User: What chemical problem does this site on bacterial GatB/Yqey pose? Here are the target and the 86-residue minibinder that serves as the starting design.

Target: MSLKAKLVEDMKTAMKAGEKDRLGVIRLVQADIKRREVDERIEADDAVVLAILEKAVKQRKDSISQFEAAAREDLAAIERYELSVIQAYLPAQMSTAEVEAAVVASIAESGATGPQDMGKVMAVLKPKVAGRADMGALSGLVKAKLAG

Starting design: MSRRRRNLSEEQREELRAAAREASREVDELKGRMRRRAAAGEVDYSREREIFFEASALLLAAFMDEEDMTVSELRERLRRILRGLR

Here is the predicted structure of the unmutated complex.
């Protein structure tokens, strides 16, 4: 079952169960998907839906940080709920420890010795993480490890 | 049954989707501003969340051709929904 179809199924379930907050979050995601489909004249596949979900996760995390900094835990809790609904559609993300271990292993496997070997490391690393880690953060970590 | 929907052709339905796309971007910008204002203590964001859920449902219906609505009707309905924002 595609992610788009899963969202439709869950929308119907939430509607029948009277789960207004969950329904609202699902509809926000569906509207974003449809906007992308209209913008690009495509039918969104799982890769497109995942990208939209990842952006939605980042937006919620940013909002949580802002509300925490403002001592607005009531609003942060609302954003954490929305985050949890969205995250249920994403594959499990790698922990910091798992990311670091993968980076170290990839450096060793590639034979990299310095920053000039970044491309070699990333070629080994990308398949290992397969969308479960932020590639920008990975690039930064690899670069830092190679700089020694 | 070969019934034409009232005043909506395929061209008019495409115009509706394009209008919904534009409105969706505007709503996203409003959401961003309201979150920042809520963090600053300027508004109660919990009520605005409900307004944005309602706006999203309208935009989704427009995207899906689920309602026989014109661009003017979409904009009027969206304006009414968003009137509750501070």
């Amino acid at each position: 079952m595609s992610l788009k179809a899963k969202l439709v199924e869950d929308m119907k379930t939430a509607m029948k169960a009277g789960e207004k907050d969950r329904l609202g979050v699902i509809r926000l995601v569906q509207a974003d998907i449809k906007r992308r489909e209209v913008d690009e004249r495509i039918e969104a596949d799982d890769a497109v839906v995942l990208a939209i979900l990842e952006k939605a996760v980042k937006q919620r995390k940013d909002s949580i940080s802002q509300f925490e900094a403002a001592a607005r835990e009531d609003l942060a809790a609302i954003e954490r709920y929305e985050l949890s609904v969205i995250q249920a559609y994403l594959p499990a993300q790698m922990s910091t420890a798992e990311v670091e271990a993968a980076v170290v292993a990839s450096i060793a496997e590639s034979g990299a010795t310095g920053p000039q070997d970044m491309g070699k490391v990333m070629a080994v690393l990308k398949p290992k993480v397969a969308g479960r880690a932020d590639m920008g953060a990975l690039s930064g970590l690899v670069k830092a490890k190679l700089a020694g | 049954m070969s019934r034409r929907r009232r005043n909506l052709s395929e061209e008019q339905r495409e115009e509706l989707r394009a209008a919904a796309r534009e409105a969706s971007r505007e709503v996203d910008e409003l959401k961003g501003r309201m979150r920042r204002r809520a963090a600053a203590g300027e508004v109660d964001y919990s009520r605005e969340r409900e307004i944005f859920f309602e706006a999203s449902a309208l935009l989704l219906a427009a995207f899906m051709d689920e309602e026989d609505m014109t661009v003017s009707e979409l904009r009027e309905r969206l304006r009414r929904i968003l009137r509750g924002l501070r």

Reply: The site is mostly helical and crowded with charges of both signs, with a few hydrophobic side chains scattered among them. A binder has to cover those greasy spots while accommodating the charges next door. The structures and binding changes discussed here are computational predictions, not experimental observations.

At the start, the binder's first helix lies against target R35, V38, D39, Q66 and F67. Its second helix crosses the stretch from target G24 to V38 and also reaches L75, I78 and E82. Each trial is compared with the parent, meaning the best design so far.

User: What happens with F53M/L60Y?

Reply: Predicted binding is about the same, so the parent stays. Both changes are in the second helix. Binder F53 rests on target G24 and L28, whereas methionine only grazes K20 and D21. Binder Y60 keeps the leucine's packing against target R27 and hydrogen-bonds to Q30. Elsewhere, binder D44 gains a backbone hydrogen bond to target R72, while binder S24 loses its hydrogen bonds to target R35. Gains and losses may cancel.

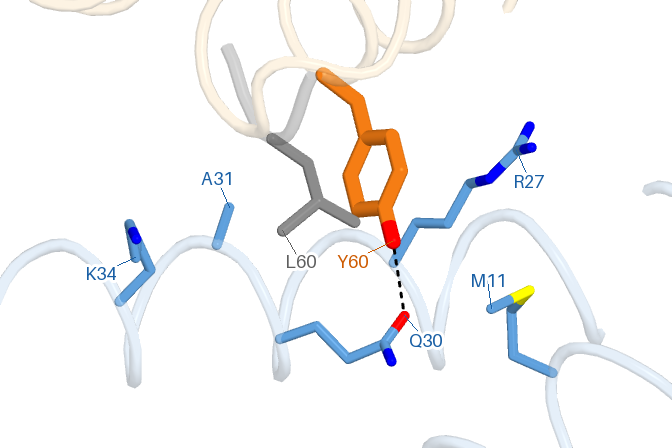
L60Y beside target R27, Q30 and K34, with the old side chain gray, the new one orange and target residues blue. Only one of the repeated predictions is pictured each time, with dashes for its possible hydrogen bonds; some don't hold up in repeat predictions, and the text doesn't count them.

User: And F52I/L60R?

Reply: Predicted binding is much weaker, and no reliable bound structure emerges. In the parent, binder F52 only brushes target L28, while L60 lies on target R27 and Q30. An arginine there could be repelled by R27, but the two changes can't be separated.

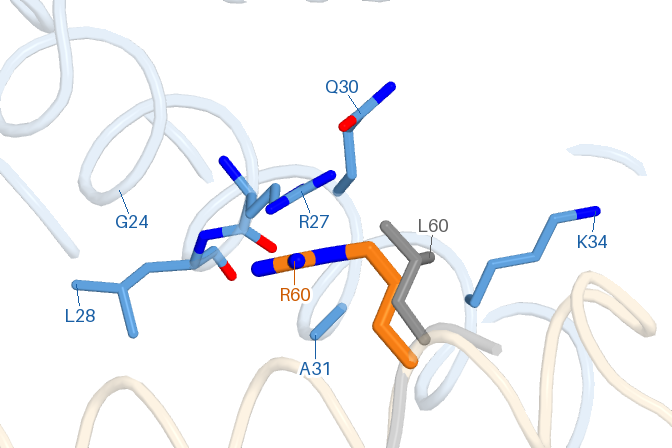
L60R, with the variant laid onto the parent's pose, near target R27, Q30 and K34.

User: What about F53I?

Reply: This weakens predicted binding and leaves the binder's placement uncertain. Target G24 has no side chain, so it probably leaves room for a flat ring to settle beside L28. Isoleucine is hydrophobic too, but its shorter, branched shape may fill that space poorly.

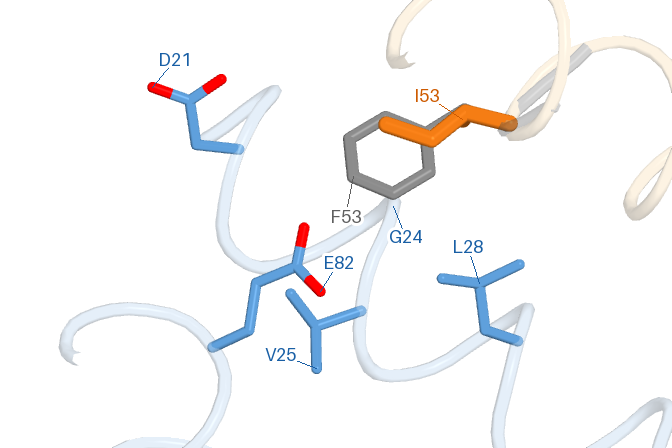
F53I with target G24, V25 and L28.

User: How does M64E fare?

Reply: Predicted binding is stronger, and this becomes the parent. Both methionine and glutamate pack against target K34 from the second helix. An acid plausibly suits the lysine's positive charge, although no salt bridge is modelled. Binder Y45 also gains a hydrogen bond to target E79, and F53 reaches target V25, so the benefit may not be entirely local.

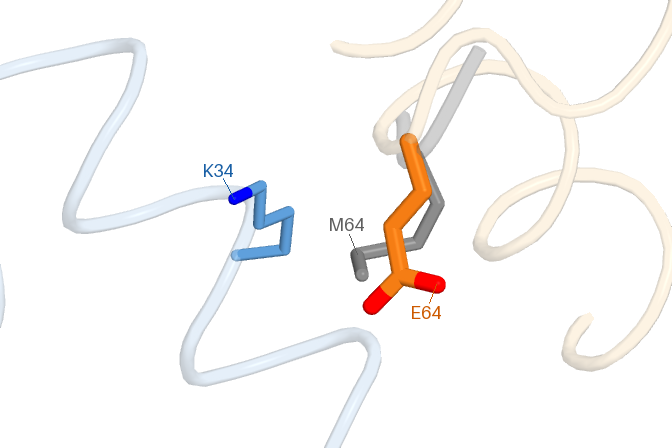
M64E next to target K34.

User: What does D28E/A57D do?

Reply: The pair gives weaker predicted binding. In the first helix, binder D28 forms a salt bridge with target R35; the longer glutamate loses it and remains near the like charge of target D32. In the second, D57 makes a salt bridge with target R27, which alanine scarcely touched, while binder F53 slips off target V25. The new bridge apparently doesn't cover the losses, though neither change is tested alone.

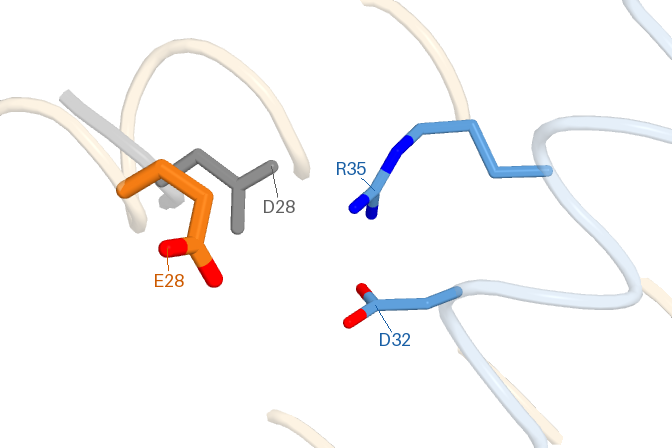
D28E near target D32 and R35.

User: And F63L?

Reply: Predicted binding weakens. Binder F63, in the second helix, spreads across target K34, R35 and V38, but leucine retains only R35. The contacts from binder Y45 to target E79 and from F53 to V25 also go. Lysine and arginine have long hydrocarbon stems, and a broad ring likely covers these and the valine better.

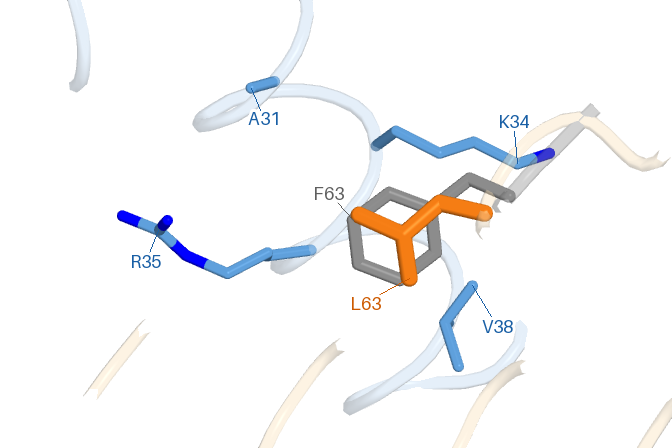
F63L with target K34, R35 and V38.

User: What comes of Y45D?

Reply: Predicted binding is far weaker, with no dependable model of the complex. Binder Y45, in the second helix, lies on target L75 and I78 and hydrogen-bonds to E79. Aspartate would remove that hydrophobic cover and bring a negative charge toward the glutamate, and either could account for the loss.

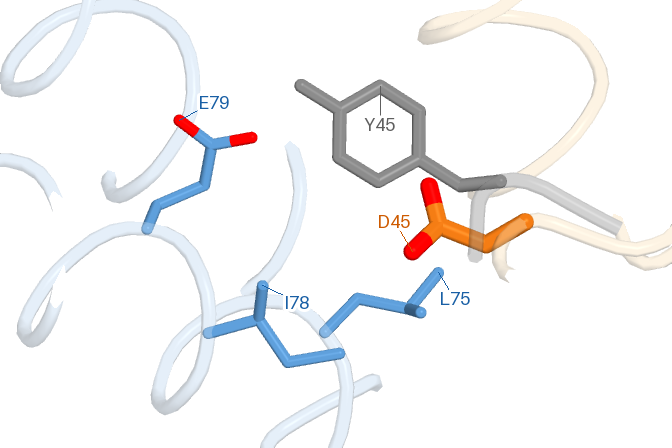
Y45D beside target L75, I78 and E79.

User: What about S24Q/A38D?

Reply: They make predicted binding much weaker, and the binder has no trustworthy placement. Both replace small first-helix residues close to the target. Binder S24 sits against target R35, while A38 packs on target F67 and makes a backbone hydrogen bond to R72. Glutamine might crowd its site, or aspartate might be poorly solvated against the ring; the trial can't say which.

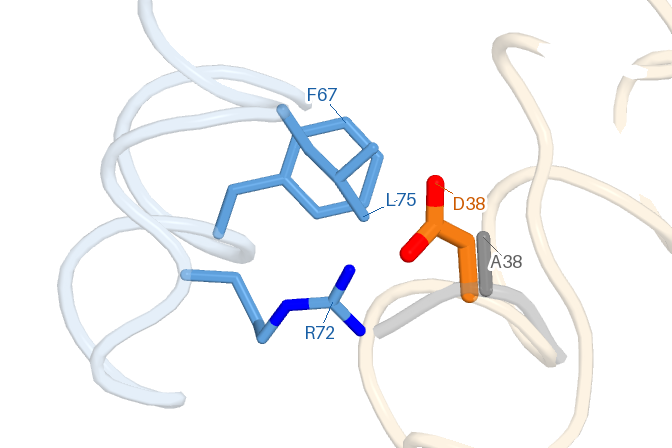
A38D, with the variant laid onto the parent's pose, near target F67, R72 and L75.

User: How does F63E do?

Reply: Predicted binding becomes far weaker, and the bound arrangement is uncertain. Target K34 and R35 might seem to invite an acid, but the parent's ring packs against them and V38. Together with F63L, this suggests that broad nonpolar coverage matters more here than opposite charge.

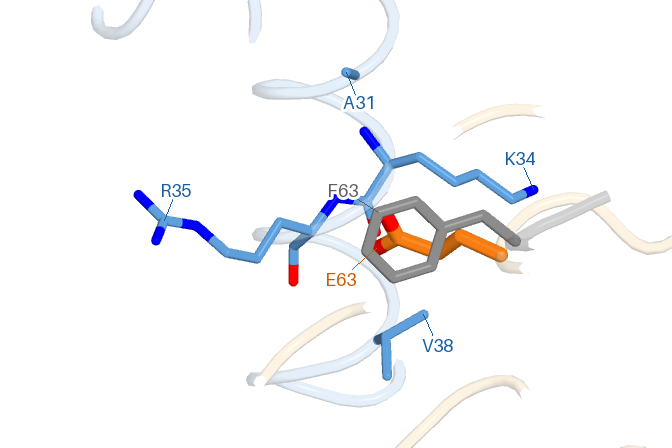
F63E, with the variant laid onto the parent's pose, near target K34, R35 and V38.

User: And R49F?

Reply: The result is weaker predicted binding. From the second helix, binder R49 forms salt bridges with target D21 and E82 and packs on I78. Phenylalanine keeps only packing against E82. Binder R35 picks up a bridge to E82, but that seems not to replace a positive charge between the two acids.

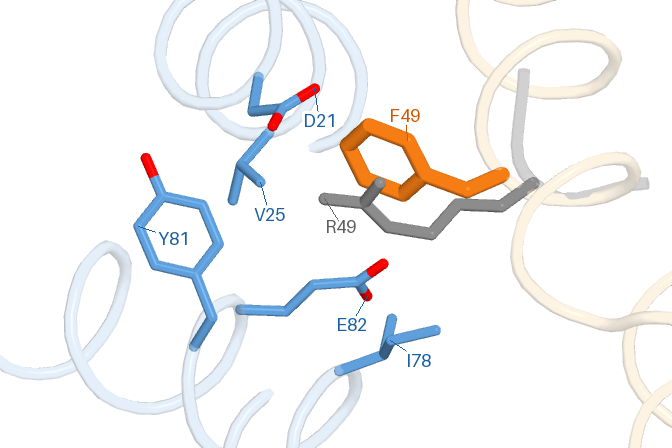
R49F with target D21, I78 and E82.

User: What does Y45F do?

Reply: Predicted binding is essentially unchanged, and the parent is kept. Phenylalanine can't make the tyrosine's hydrogen bond to target E79, and it only skims E79 and L75. That bond therefore looks dispensable, which suggests Y45D suffers from adding an acid or removing the ring.

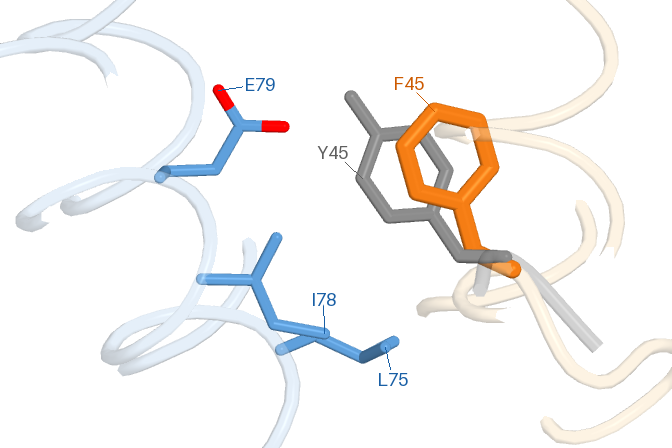
Y45F beside target L75, I78 and E79.

User: What about L60I?

Reply: It makes no real difference to predicted binding, so the parent stays. Binder L60 packs on target Q30 in this parent, and isoleucine adds R27 and A31. The position seems to accept either hydrophobic shape, and touching more residues brings no evident benefit.

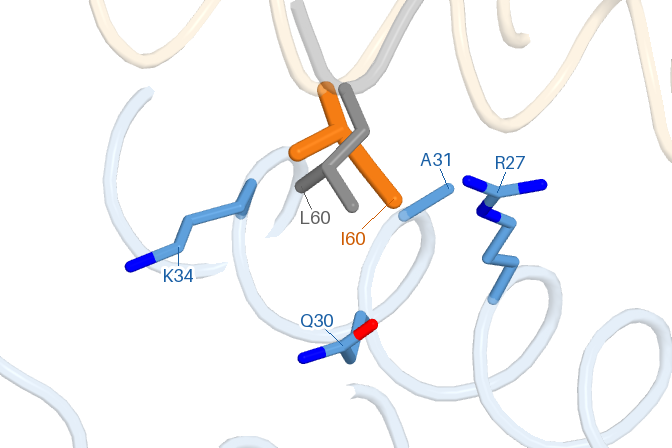
L60I near target R27, Q30 and A31.

User: And S56A?

Reply: Predicted binding strengthens, making this the new parent. Binder S56, in the second helix, lies against target L28, and alanine packs on both L28 and R27. Removing a hydroxyl from a greasy contact probably lowers the cost of shedding water, and alanine also favors a helix.

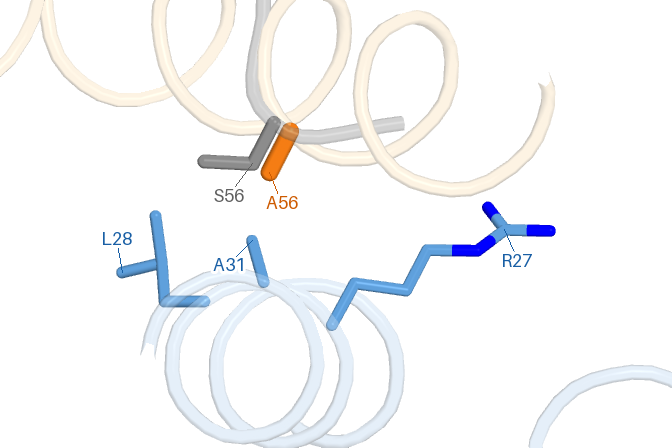
S56A with target R27, L28 and A31.

User: What happens with S24A/R36S?

Reply: Predicted binding is much weaker. Both changes are in the first helix. Binder A24 packs on target R35 as serine did and adds a backbone hydrogen bond to it, while position 36 only brushes target Q66 before and after. These contacts don't explain the drop, and neither change can be singled out.

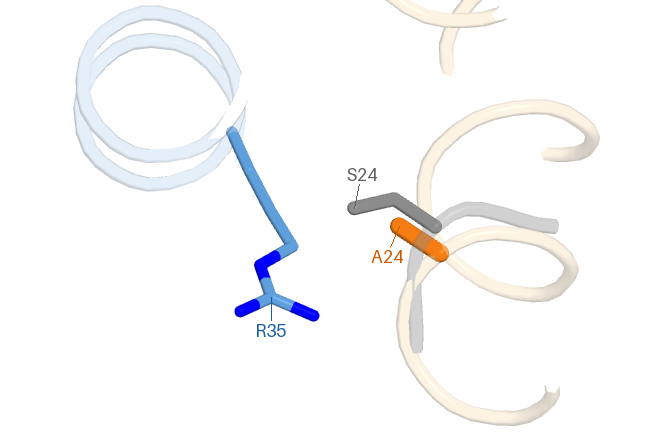
S24A next to target R35.

User: How does R35W in the binder fare?

Reply: It leaves predicted binding weaker. This first-helix arginine forms a salt bridge with target E79, despite sitting near the positive target R60. Tryptophan packs on target S63, F67 and E79, but the added packing seems to be worth less than the charge pair.

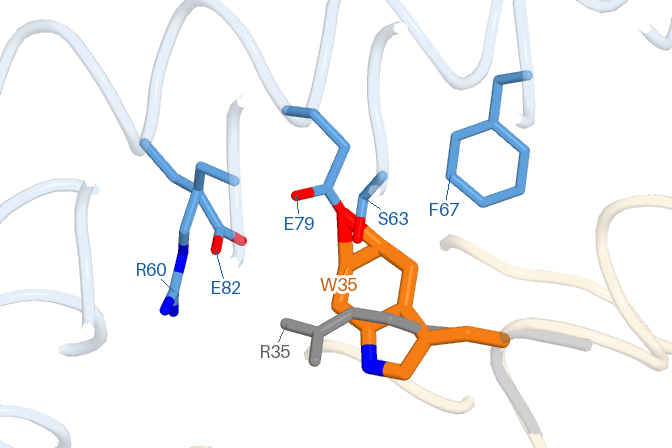
Binder R35W among target R60, S63, F67 and E79.

User: And R49Y/A57F?

Reply: Predicted binding is far weaker, and no convincing complex is modelled. Tyrosine can't make binder R49's salt bridges to target D21 and E82, the same deficit as in R49F. Binder A57 already sits against target R27, so phenylalanine may crowd it. Each change's share is unknown.

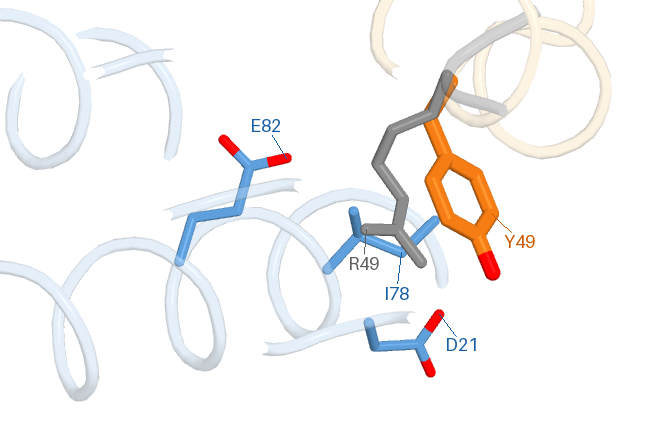
R49Y near target D21, I78 and E82.

User: What about K31Q/A39V?

Reply: Together they give stronger predicted binding and are carried forward. In the first helix, binder A39 touches target F67, and the larger valine covers both F67 and Q66. Position 31 only grazes target L28 as lysine or glutamine. Meanwhile, binder A38 loses its backbone hydrogen bond to target R72, and Y45 loses its contacts with target L75 and E79. The valine's packing may help, but so may removing the lysine's charge, and neither is isolated.

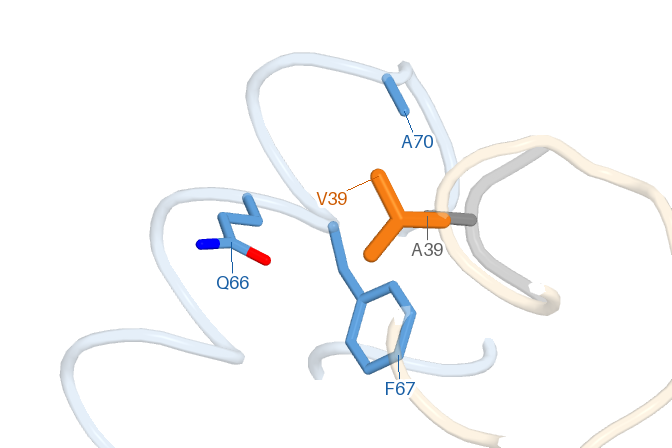
A39V with target Q66, F67 and A70.

User: And E15R?

Reply: Predicted binding stays about level, and the change isn't kept. This first-helix position makes no lasting contact with the target as either residue, which probably explains why reversing its charge matters so little.

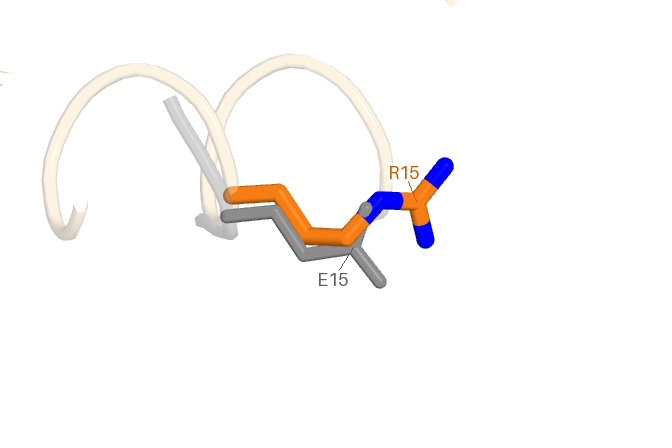
E15R, with no target residue close enough to be drawn.

User: Which design is best overall, and what does this target want?

Reply: The best carries K31Q/A39V/S56A/M64E. Its predicted binding is much stronger than the starting design's, and its interface is modelled with confidence.

Final design: MSRRRRNLSEEQREELRAAAREASREVDELQGRMRRRAVAGEVDYSREREIFFEAAALLLAAFEDEEDMTVSELRERLRRILRGLR

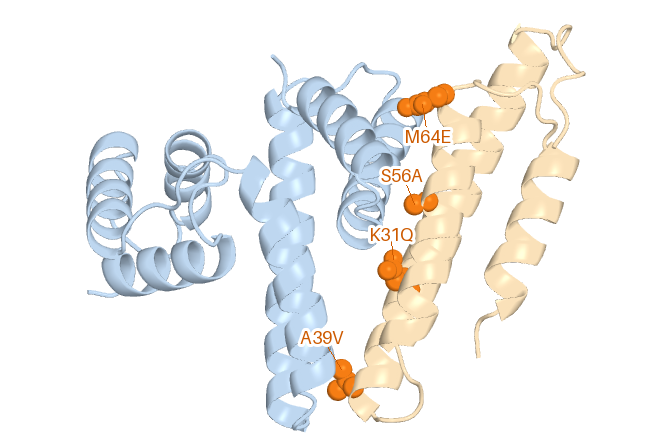
The whole final complex, with the target pale blue, the binder pale orange and the side chains that differ from the start as orange spheres.

The predictions favor aromatic rings at binder 53, over target G24, V25 and L28, and at binder 63, over target K34, R35 and V38. Between them, they favor alanine at 56 against target R27 and L28, and leucine or isoleucine at 60. Glutamate suits 64, beside target K34. Valine at 39, against target Q66 and F67, is favored in combination with glutamine at 31.

They also favor keeping binder R49 paired with target D21 and E82, and binder R35 with target E79 and E82. Binder D28 and R21 keep their bridges to target R35 and D39, though neither is tested alone. Binder 45 accepts tyrosine or phenylalanine.

The changes to avoid, on these predictions, are acids at 45 or 63, smaller branched side chains at 53 or 63, and rings in place of the arginines at 35 and 49. Changes at 24, 36, 38, 52 and 57, and arginine at 60, deserve caution, although their losses appear only in pairs.